Target, DNA 3'-5' helicase II from Thioalkalivibrio nitratireducens: MKPYGWGTVLSNITHQQFANAGPEDSREILLPDHLAIFKGDFAEELDFAAACLRKWQANGVNLQEVAVLYNRYAQGERLARRLQHDGIPHQWLCDSARKKAYDSEADSVALMTLHSSKGLEFERVIVIGIGELDAGDEGRQQSARLLYVGMTRAKRYLVMTSSGAGGFSRVLGDGQDASAGAEHTQAR

Starting minibinder, 64 residues: DNSRKIIIQIEVLEEIAKDNPGYRQKLKKLKAKAADDPDDDAFDEIKEALRDILAIVYSGEGDR

In silico complex, binder last:
């Protein structure tokens, strides 16, 4: 990852979003209409993401409105293989050839890194692998900036998933894994 | 609820601003207010304060 690109992109996107935000944009950034949180192992994160995509398809959502964001190449690879196996239309933007072939008008979900999502917006965003974001001392602050960029790409629906106890899993709280009193709200 | 969403955002921002005690103290106070079931006016104040902190933290300078 390019440290200069990350910092510059984050700063520009964040400033533009808030400096140019009208009342509607500010409300969408701070209080998205829908937030879903899922904790499990990584295979279960992929199950949950695929289920979200299938449910949205069934409800008439055009998948061009959707992005799934990840941080590590291996996560993207497993995600792309899962969607291919399930027959869910997708475009995995992992290299220059695939980016050159990208068709933003296609009814297919875009798969990209948190970094690559800079300057883009989607109605619906799924951020996977939050428990494996780099938590090292020199990397945690930068990883938090990337996570915040991903969270703010979503205009209407944000899904956040994690596995394990590391990374930023603790920020998501206990509402999905523990039975500590989740019942009244959303899924587990 | 709306408080849970704001608290998640604040906790991510605490990591982003970990080297700035002034912003961390402000974020800690905002998190406490958000957790105390604010009314609509208090909630709007929390959102405005959060927006100001976000603009400064992401600029990277804190003096703009």
């Amino acid at each position: 990852m390019k440290p200069y690109g990350w910092g510059t992109v984050l700063s520009n996107i964040t400033h533009q979003q808030f400096a140019n935000a009208g009342p509607e944009d500010s409300r969408e950034i701070l209080l998205p209409d829908h937030l879903a949180i899922f904790k499990g192992d990584f295979a279960e994160e992929l199950d949950f993401a695929a289920a979200c995509l299938r449910k949205w398809q069934a409800n008439g959502v055009n998948l061009q409105e959707v992005a799934v964001l990840y941080n590590r190449y291996a996560q993207g690879e497993r995600l792309a293989r899962r969607l291919q196996h399930d027959g869910i239309p997708h475009q995995w933007l992992c290299d220059s050839a695939r980016k050159k072939a990208y068709d933003s008008e296609a009814d297919s979900v875009a798969l990209m890194t948190l970094h690559s999502s800079k300057g883009l917006e989607f109605e619906r965003v799924i951020v996977i692998g939050i428990g494996e974001l780099d938590a090292g001392d020199e990397g945690r602050q930068q990883s938090a900036r990337l996570l915040y960029v991903g969270m703010t790409r979503a205009k209407r629906y944000l899904v956040m998933t994690s596995s394990g106890a590391g990374g930023f899993s603790r920020v998501l709280g206990d509402g999905q894994d523990a039975s500590a009193g989740a019942e009244h709200t959303q899924a587990r | 609820d709306n408080s849970r969403k704001i608290i998640i955002q604040i906790e991510v921002l605490e990591e982003i601003a970990k080297d700035n005690p002034g912003y961390r103290q402000k974020l800690k106070k905002l998190k406490a207010k958000a957790a105390d079931d604010p009314d609509d006016d208090a909630f709007d104040e929390i959102k405005e304060a959060l927006r100001d902190i976000l603009a400064i933290v992401y600029s990277g300078e804190g003096d703009r």

The site combines a target helix carrying R140, Q141, A144 and Y148, a loop around I29 and L31, and nearby nonpolar residues. The binder meets it mainly with helix 1, supported by helix 3.

Structures and effects here are computed, not measured, with each effect drawn from comparing how predicted interfaces score. Each round makes replacements in the parent sequence, the best binder so far, which changes only when a variant scores above it.

## Round 1

What does E15→I + K18→E do? Binder E15, in helix 1, forms a salt bridge with target R140 and touches F168. Binder loop residue K18 contacts target Q141 and the D137 backbone.

Prediction: The pair is helpful and enters the parent sequence. I15 packs against target R140, A144 and F168, while binder E18 takes over the salt bridge. Moving the charge may allow more nonpolar packing without leaving R140 unpaired.

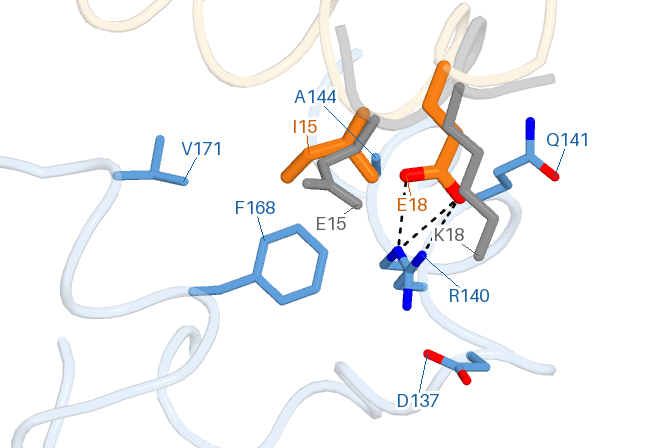
E15→I + K18→E, with old side chains gray, new ones orange, and target residues including R140, Q141, A144 and F168 blue. Each close-up shows one of several predicted models, with close polar atoms joined by dashes; only those that persist from model to model count as bonds in the text.

## Round 2

How does V12→A + L54→V fare? Binder V12, in helix 1, rests on target A144, Y148 and M151. Binder L54, in helix 3, meets target I29 and Y148.

Prediction: It scores far below the parent sequence. Both smaller side chains only graze their partners, and binder Q9 loses its hydrogen bonds. Thinner packing around target Y148 is the likely cause, though neither replacement is isolated.

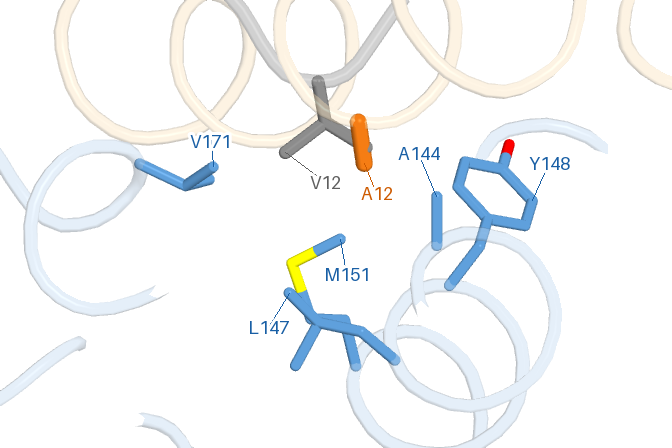
V12→A beside target A144, L147, Y148 and M151.

## Round 3

What about D19→Y, at a binder loop position that only brushes target Q141?

Prediction: The replacement is harmful. Y19 packs against target Q141 and the binder shifts, but the added contact does not explain the decline.

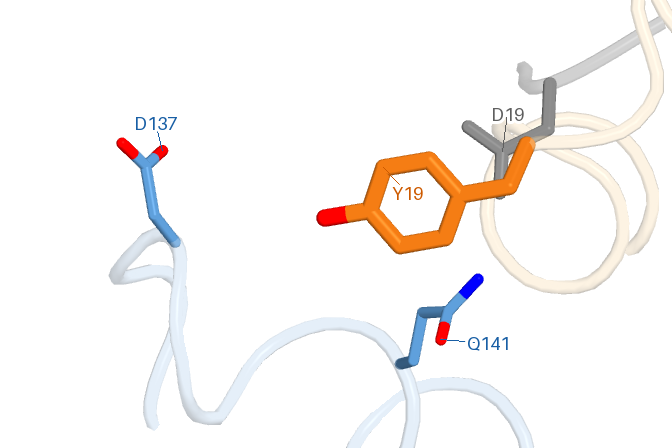
D19→Y near target D137 and Q141.

## Round 4

What follows from I16→V? Binder I16, in helix 1, packs against target A144, R145 and Y148, and its backbone hydrogen-bonds to Q141.

Prediction: This variant scores below the parent sequence. Valine keeps the other contacts but loses target Y148, suggesting that isoleucine's extra reach matters.

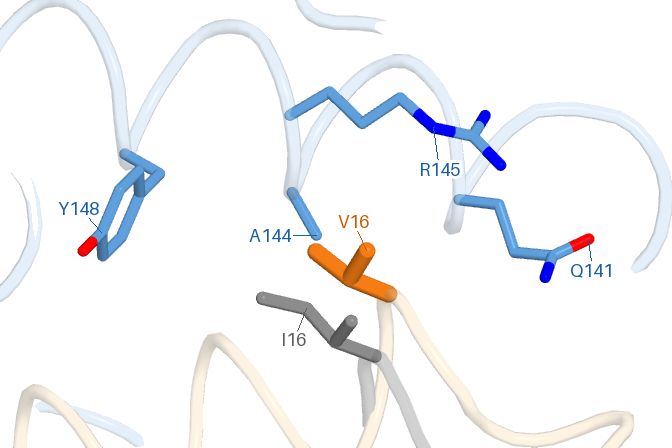
I16→V with target Q141, A144, R145 and Y148.

## Round 5

How does K5→Y + L54→F compare? Binder K5, in helix 1, touches target L31 and L35 and hydrogen-bonds to the P32 and D33 backbones. Binder L54 touches target I29 and Y148.

Prediction: It scores above the parent sequence and is carried forward. Y5 lies against target L31, P32, M151 and L158 and hydrogen-bonds to the M151 backbone. Binder F54 retains target Y148, and binder Y58 gains a hydrogen bond to target K118. Tyrosine's ring and hydroxyl plausibly suit a nonpolar patch with exposed backbone, though F54 may share the credit.

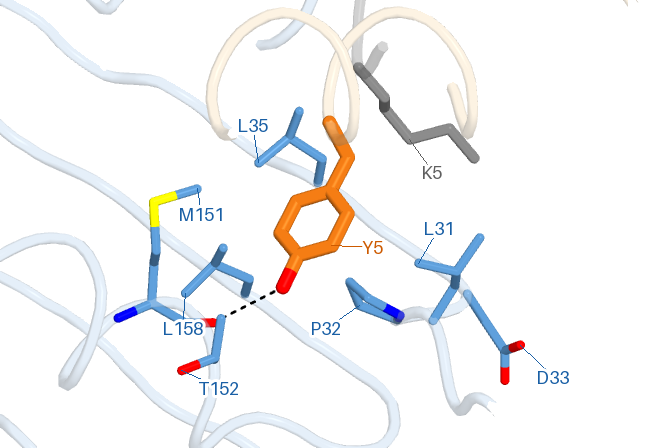
K5→Y among target L31, P32, M151 and L158.

## Round 6

What happens with I16→P + E18→I? Binder I16 contacts target Q141, A144 and R145, while binder E18 pairs with target R140 and touches Q141.

Prediction: The pair is very harmful. The binder cannot be placed with confidence, so its new contacts are unknown. Proline may distort helix 1, and isoleucine cannot form a salt bridge.

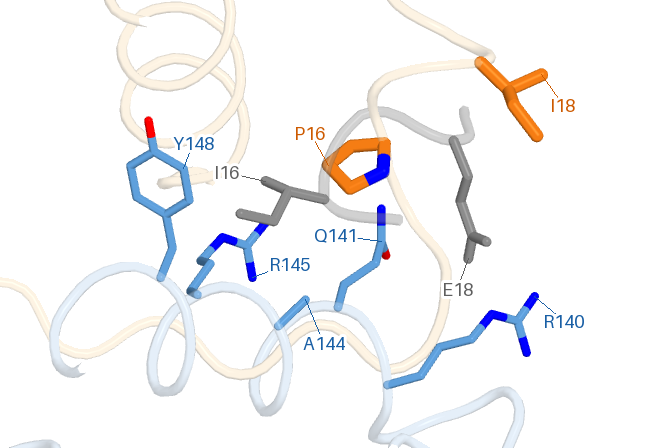
I16→P + E18→I laid onto the parent's pose, near target R140, Q141, A144 and R145.

## Round 7

What does R4→Y + Q9→S do in helix 1? Binder R4 touches target L35, hydrogen-bonds to the L172 backbone and pairs with D174. Binder Q9 packs against target Y148 and hydrogen-bonds to it.

Prediction: The variant scores below the parent sequence. Y4 keeps only target L35, S9 hardly reaches target Y148, and binder Y5 loses its hydrogen bond to target M151. Lost polar bonds and reduced packing could both contribute.

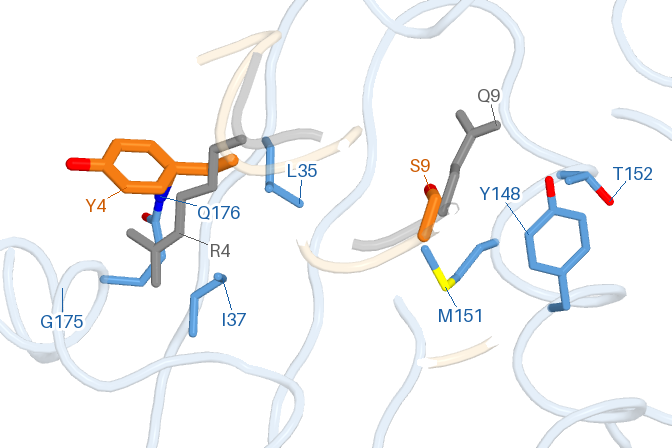
R4→Y + Q9→S with target L35, I37, Y148 and M151.

## Round 8

How does L50→Q fare, given that binder L50, in helix 3, only skims target Y148?

Prediction: It is harmful. Q50 reaches target I29, but the binder shifts and loses hydrogen bonds to target Y148 and K118. Leucine may help position the binder's helices in a way that polar glutamine cannot.

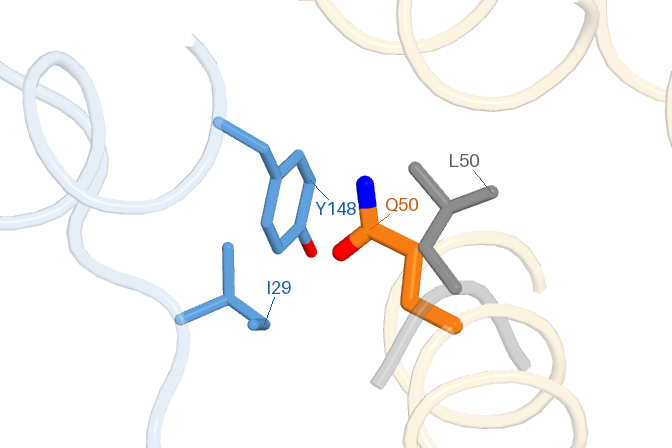
L50→Q beside target I29 and Y148.

## Round 9

What about N2→L + L50→A? Binder N2, in helix 1, rests on target L31, and binder L50 grazes target Y148.

Prediction: The pair scores below the parent sequence. Both positions keep their partners, although binder Y58 loses its hydrogen bond to target K118. Direct contacts explain little, but alanine might support the binder's fold less well.

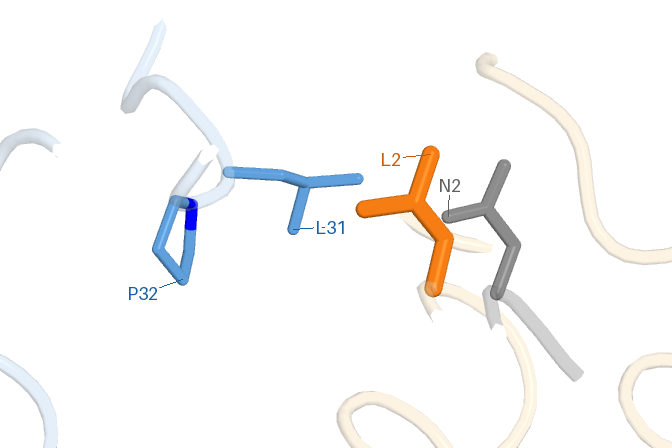
N2→L next to target L31 and P32.

## Round 10

What comes of I8→G + D44→E? Binder I8, in helix 1, packs against target M151 and M160. Binder D44, in helix 3, has no lasting target contact.

Prediction: Together they are very harmful. G8 scarcely touches the target, and binder R4 and Y5 also lose packing. Glycine is the likelier cause, since it removes a nonpolar side chain and tends to loosen helices, but it is not tested alone.

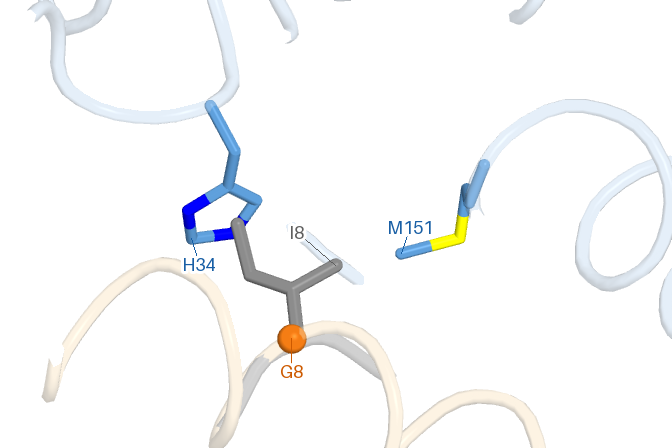
I8→G near target H34 and M151, with the old binder laid onto the new pose.

## Round 11

How does L13→T + L50→E compare? Binder L13, in helix 1, leans on target Y148, which binder L50 only brushes.

Prediction: It scores far below the parent sequence. T13 nearly loses target Y148, E50 meets target I29 and L31, and binder Y58 leaves target K118 and V149. Reduced cover for Y148 and a charge beside nonpolar residues may both be costly.

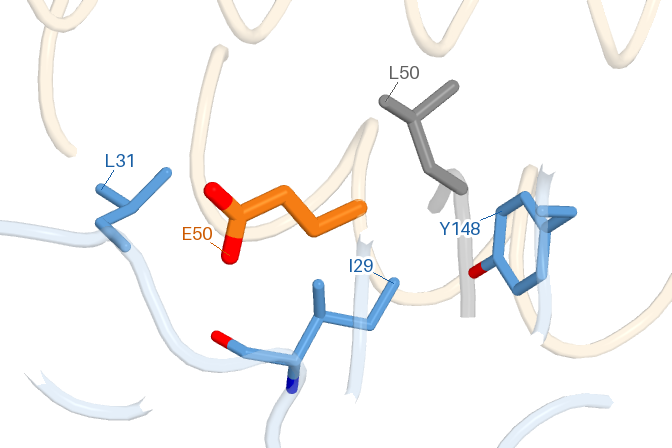
L50→E with target I29, L31 and Y148.

## Round 12

What does E18→L change? Binder E18 packs against target R140 and Q141, forming a salt bridge with the arginine.

Prediction: This replacement is harmful. Leucine keeps both packing partners but loses the salt bridge, which suggests that the negative charge matters here.

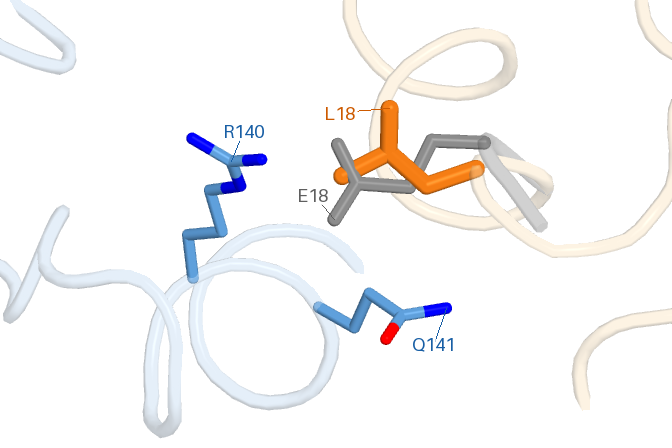
E18→L beside target R140 and Q141, with the old binder overlaid on the new pose.

## Round 13

What about D1→L, at a binder terminus with no stable target contact?

Prediction: It is harmless, scoring about level with the parent sequence, and is not kept. Leucine finds no steady partner either, probably explaining the indifference, although binder E61 gains a salt bridge with target R145.

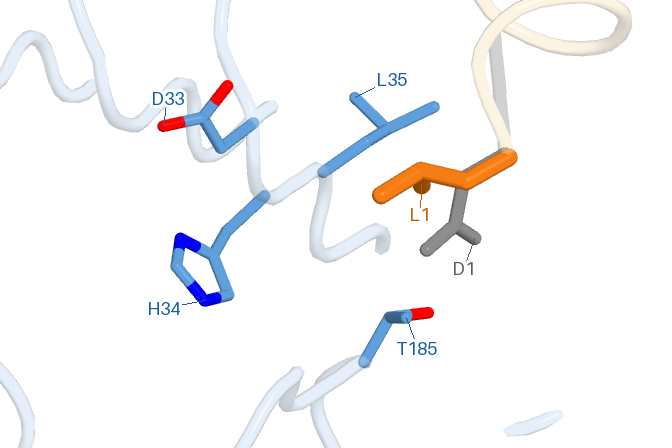
D1→L with target D33, H34 and L35, the old binder laid onto the new pose.

## Round 14

How does P38→G + Y58→E fare in the binder's loops? P38 has no steady target partner, while Y58 touches target K118, R145 and V149 and hydrogen-bonds to K118.

Prediction: The pair is harmless but brings no gain, so the parent sequence stays. G38 remains free of the target, and E58 only grazes target R145. The tyrosine's contacts therefore seem dispensable.

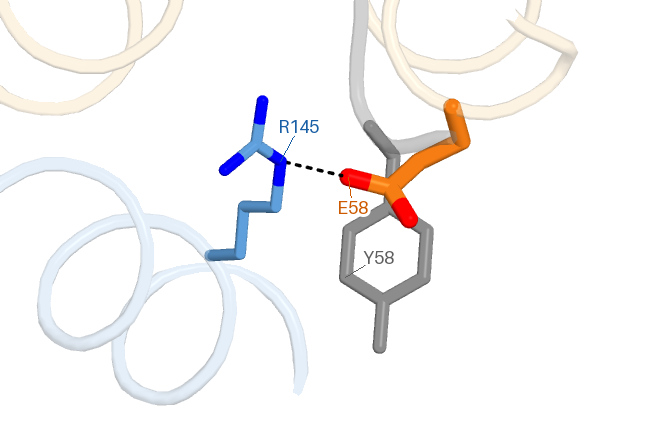
Y58→E near target R145, with the old binder placed on the new pose.

## Round 15

What follows from I8→F + I16→A? Binder I8 touches target M151 and M160, and binder I16 contacts target Q141, A144 and R145.

Prediction: The variant scores far below the parent sequence. F8 adds target V171 and L172, whereas A16 loses target R145 and binder R4 loses target L35. Alanine may be too short, as valine appeared to be, or the bulky ring may displace the helix.

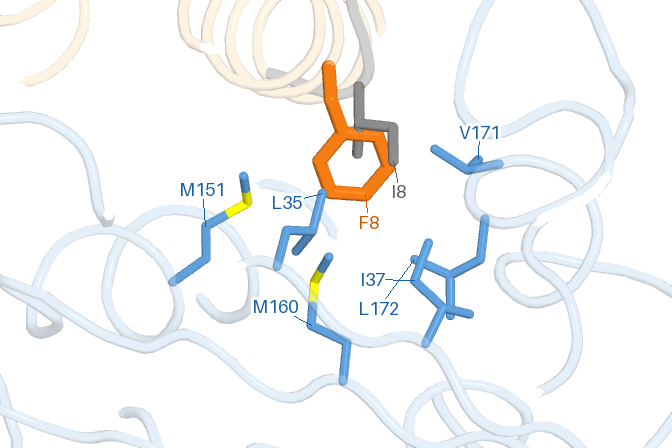
I8→F among target M151, M160, V171 and L172.

## Round 16

What does Q9→L do, where binder Q9 both packs against target Y148 and hydrogen-bonds to it?

Prediction: It is helpful and joins the parent sequence. Leucine gives up the hydrogen bond but nestles among target I29, Y148, M151 and T152. Filling this largely nonpolar pocket seems to outweigh the bond, consistent with the decline seen in the variant carrying small, polar serine.

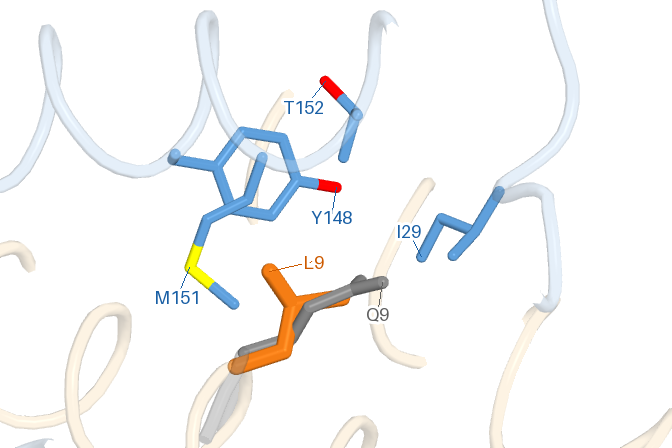
Q9→L with target I29, Y148, M151 and T152.

## Round 17

How does R4→Y + E18→Y compare? Binder R4 now touches target L35 and I37 and pairs with D177. Binder E18 pairs with target R140 and touches Q141.

Prediction: It scores below the parent sequence. Y4 keeps its packing and hydrogen-bonds to the target L172 backbone, while Y18 retains only target Q141. Losing the salt bridges probably accounts for the drop.

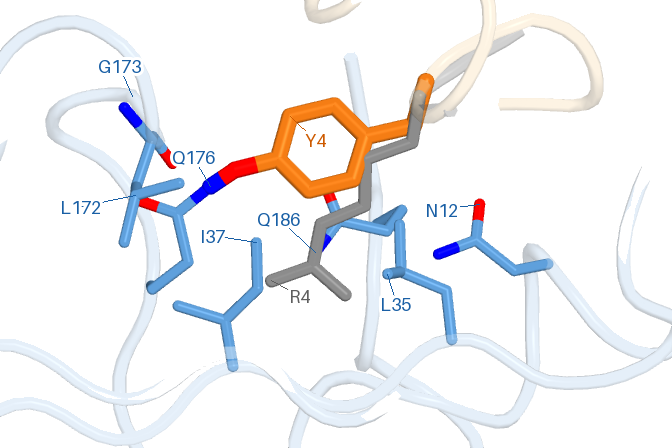
R4→Y near target L35, I37 and L172, with the old binder laid onto the new pose.

## Round 18

What happens with L50→R, where binder L50 lightly touches target I29 and Y148?

Prediction: The replacement is harmful. R50 skims target S26 and R27, while binder I8 loses target M160 and binder L9 loses target T152. As with the other replacements here, the cost may be indirect, arising from how the helices sit.

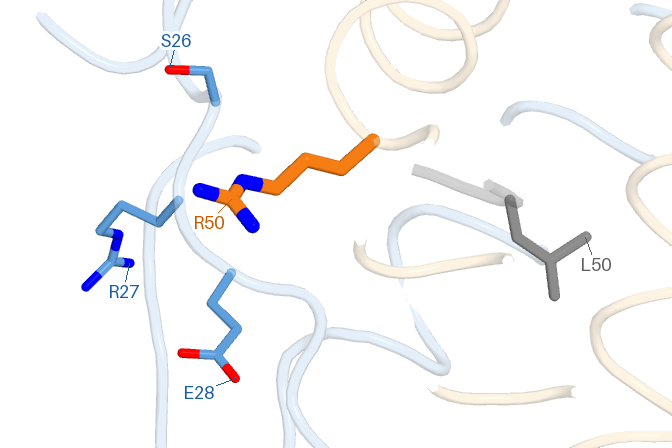
L50→R beside target S26, R27 and E28, with the old binder overlaid on the new pose.

## What does this target want from a binder?

Best design overall: DNSRYIIILIEVLEIIAEDNPGYRQKLKKLKAKAADDPDDDAFDEIKEALRDIFAIVYSGEGDR

It carries K5→Y + Q9→L + E15→I + K18→E + L54→F and scores far above the start, with a confidently predicted interface.

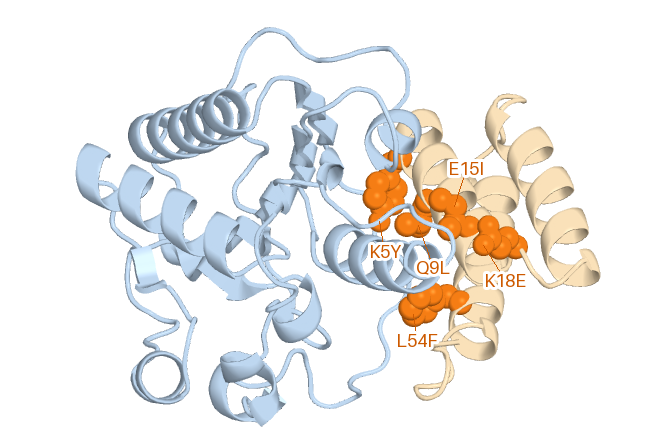
The final complex, with the target pale blue, the binder pale orange and side chains that differ from the start as orange spheres.

The predictions favor a nonpolar face on binder helix 1. Binder L9, V12 and L13 gather around target Y148, joined by binder F54 from helix 3. Binder I8 meets target M151 and M160, binder I15 and I16 cover target A144, and binder Y5 both packs against target M151 and hydrogen-bonds to its backbone.

Charges flank this face, with binder E18 opposite target R140 and binder R4 opposite target D177. Single replacements support binder L9, I16, E18, D19 and L50, whereas the evidence elsewhere on the interface comes from pairs. Binder positions 1, 38 and 58 tolerate the changes tried.

The predictions disfavor shrinking the nonpolar side chains, putting glycine or proline in helix 1, removing the flanking charges, or replacing binder L50 with a small, polar or charged residue, even though it hardly touches the target.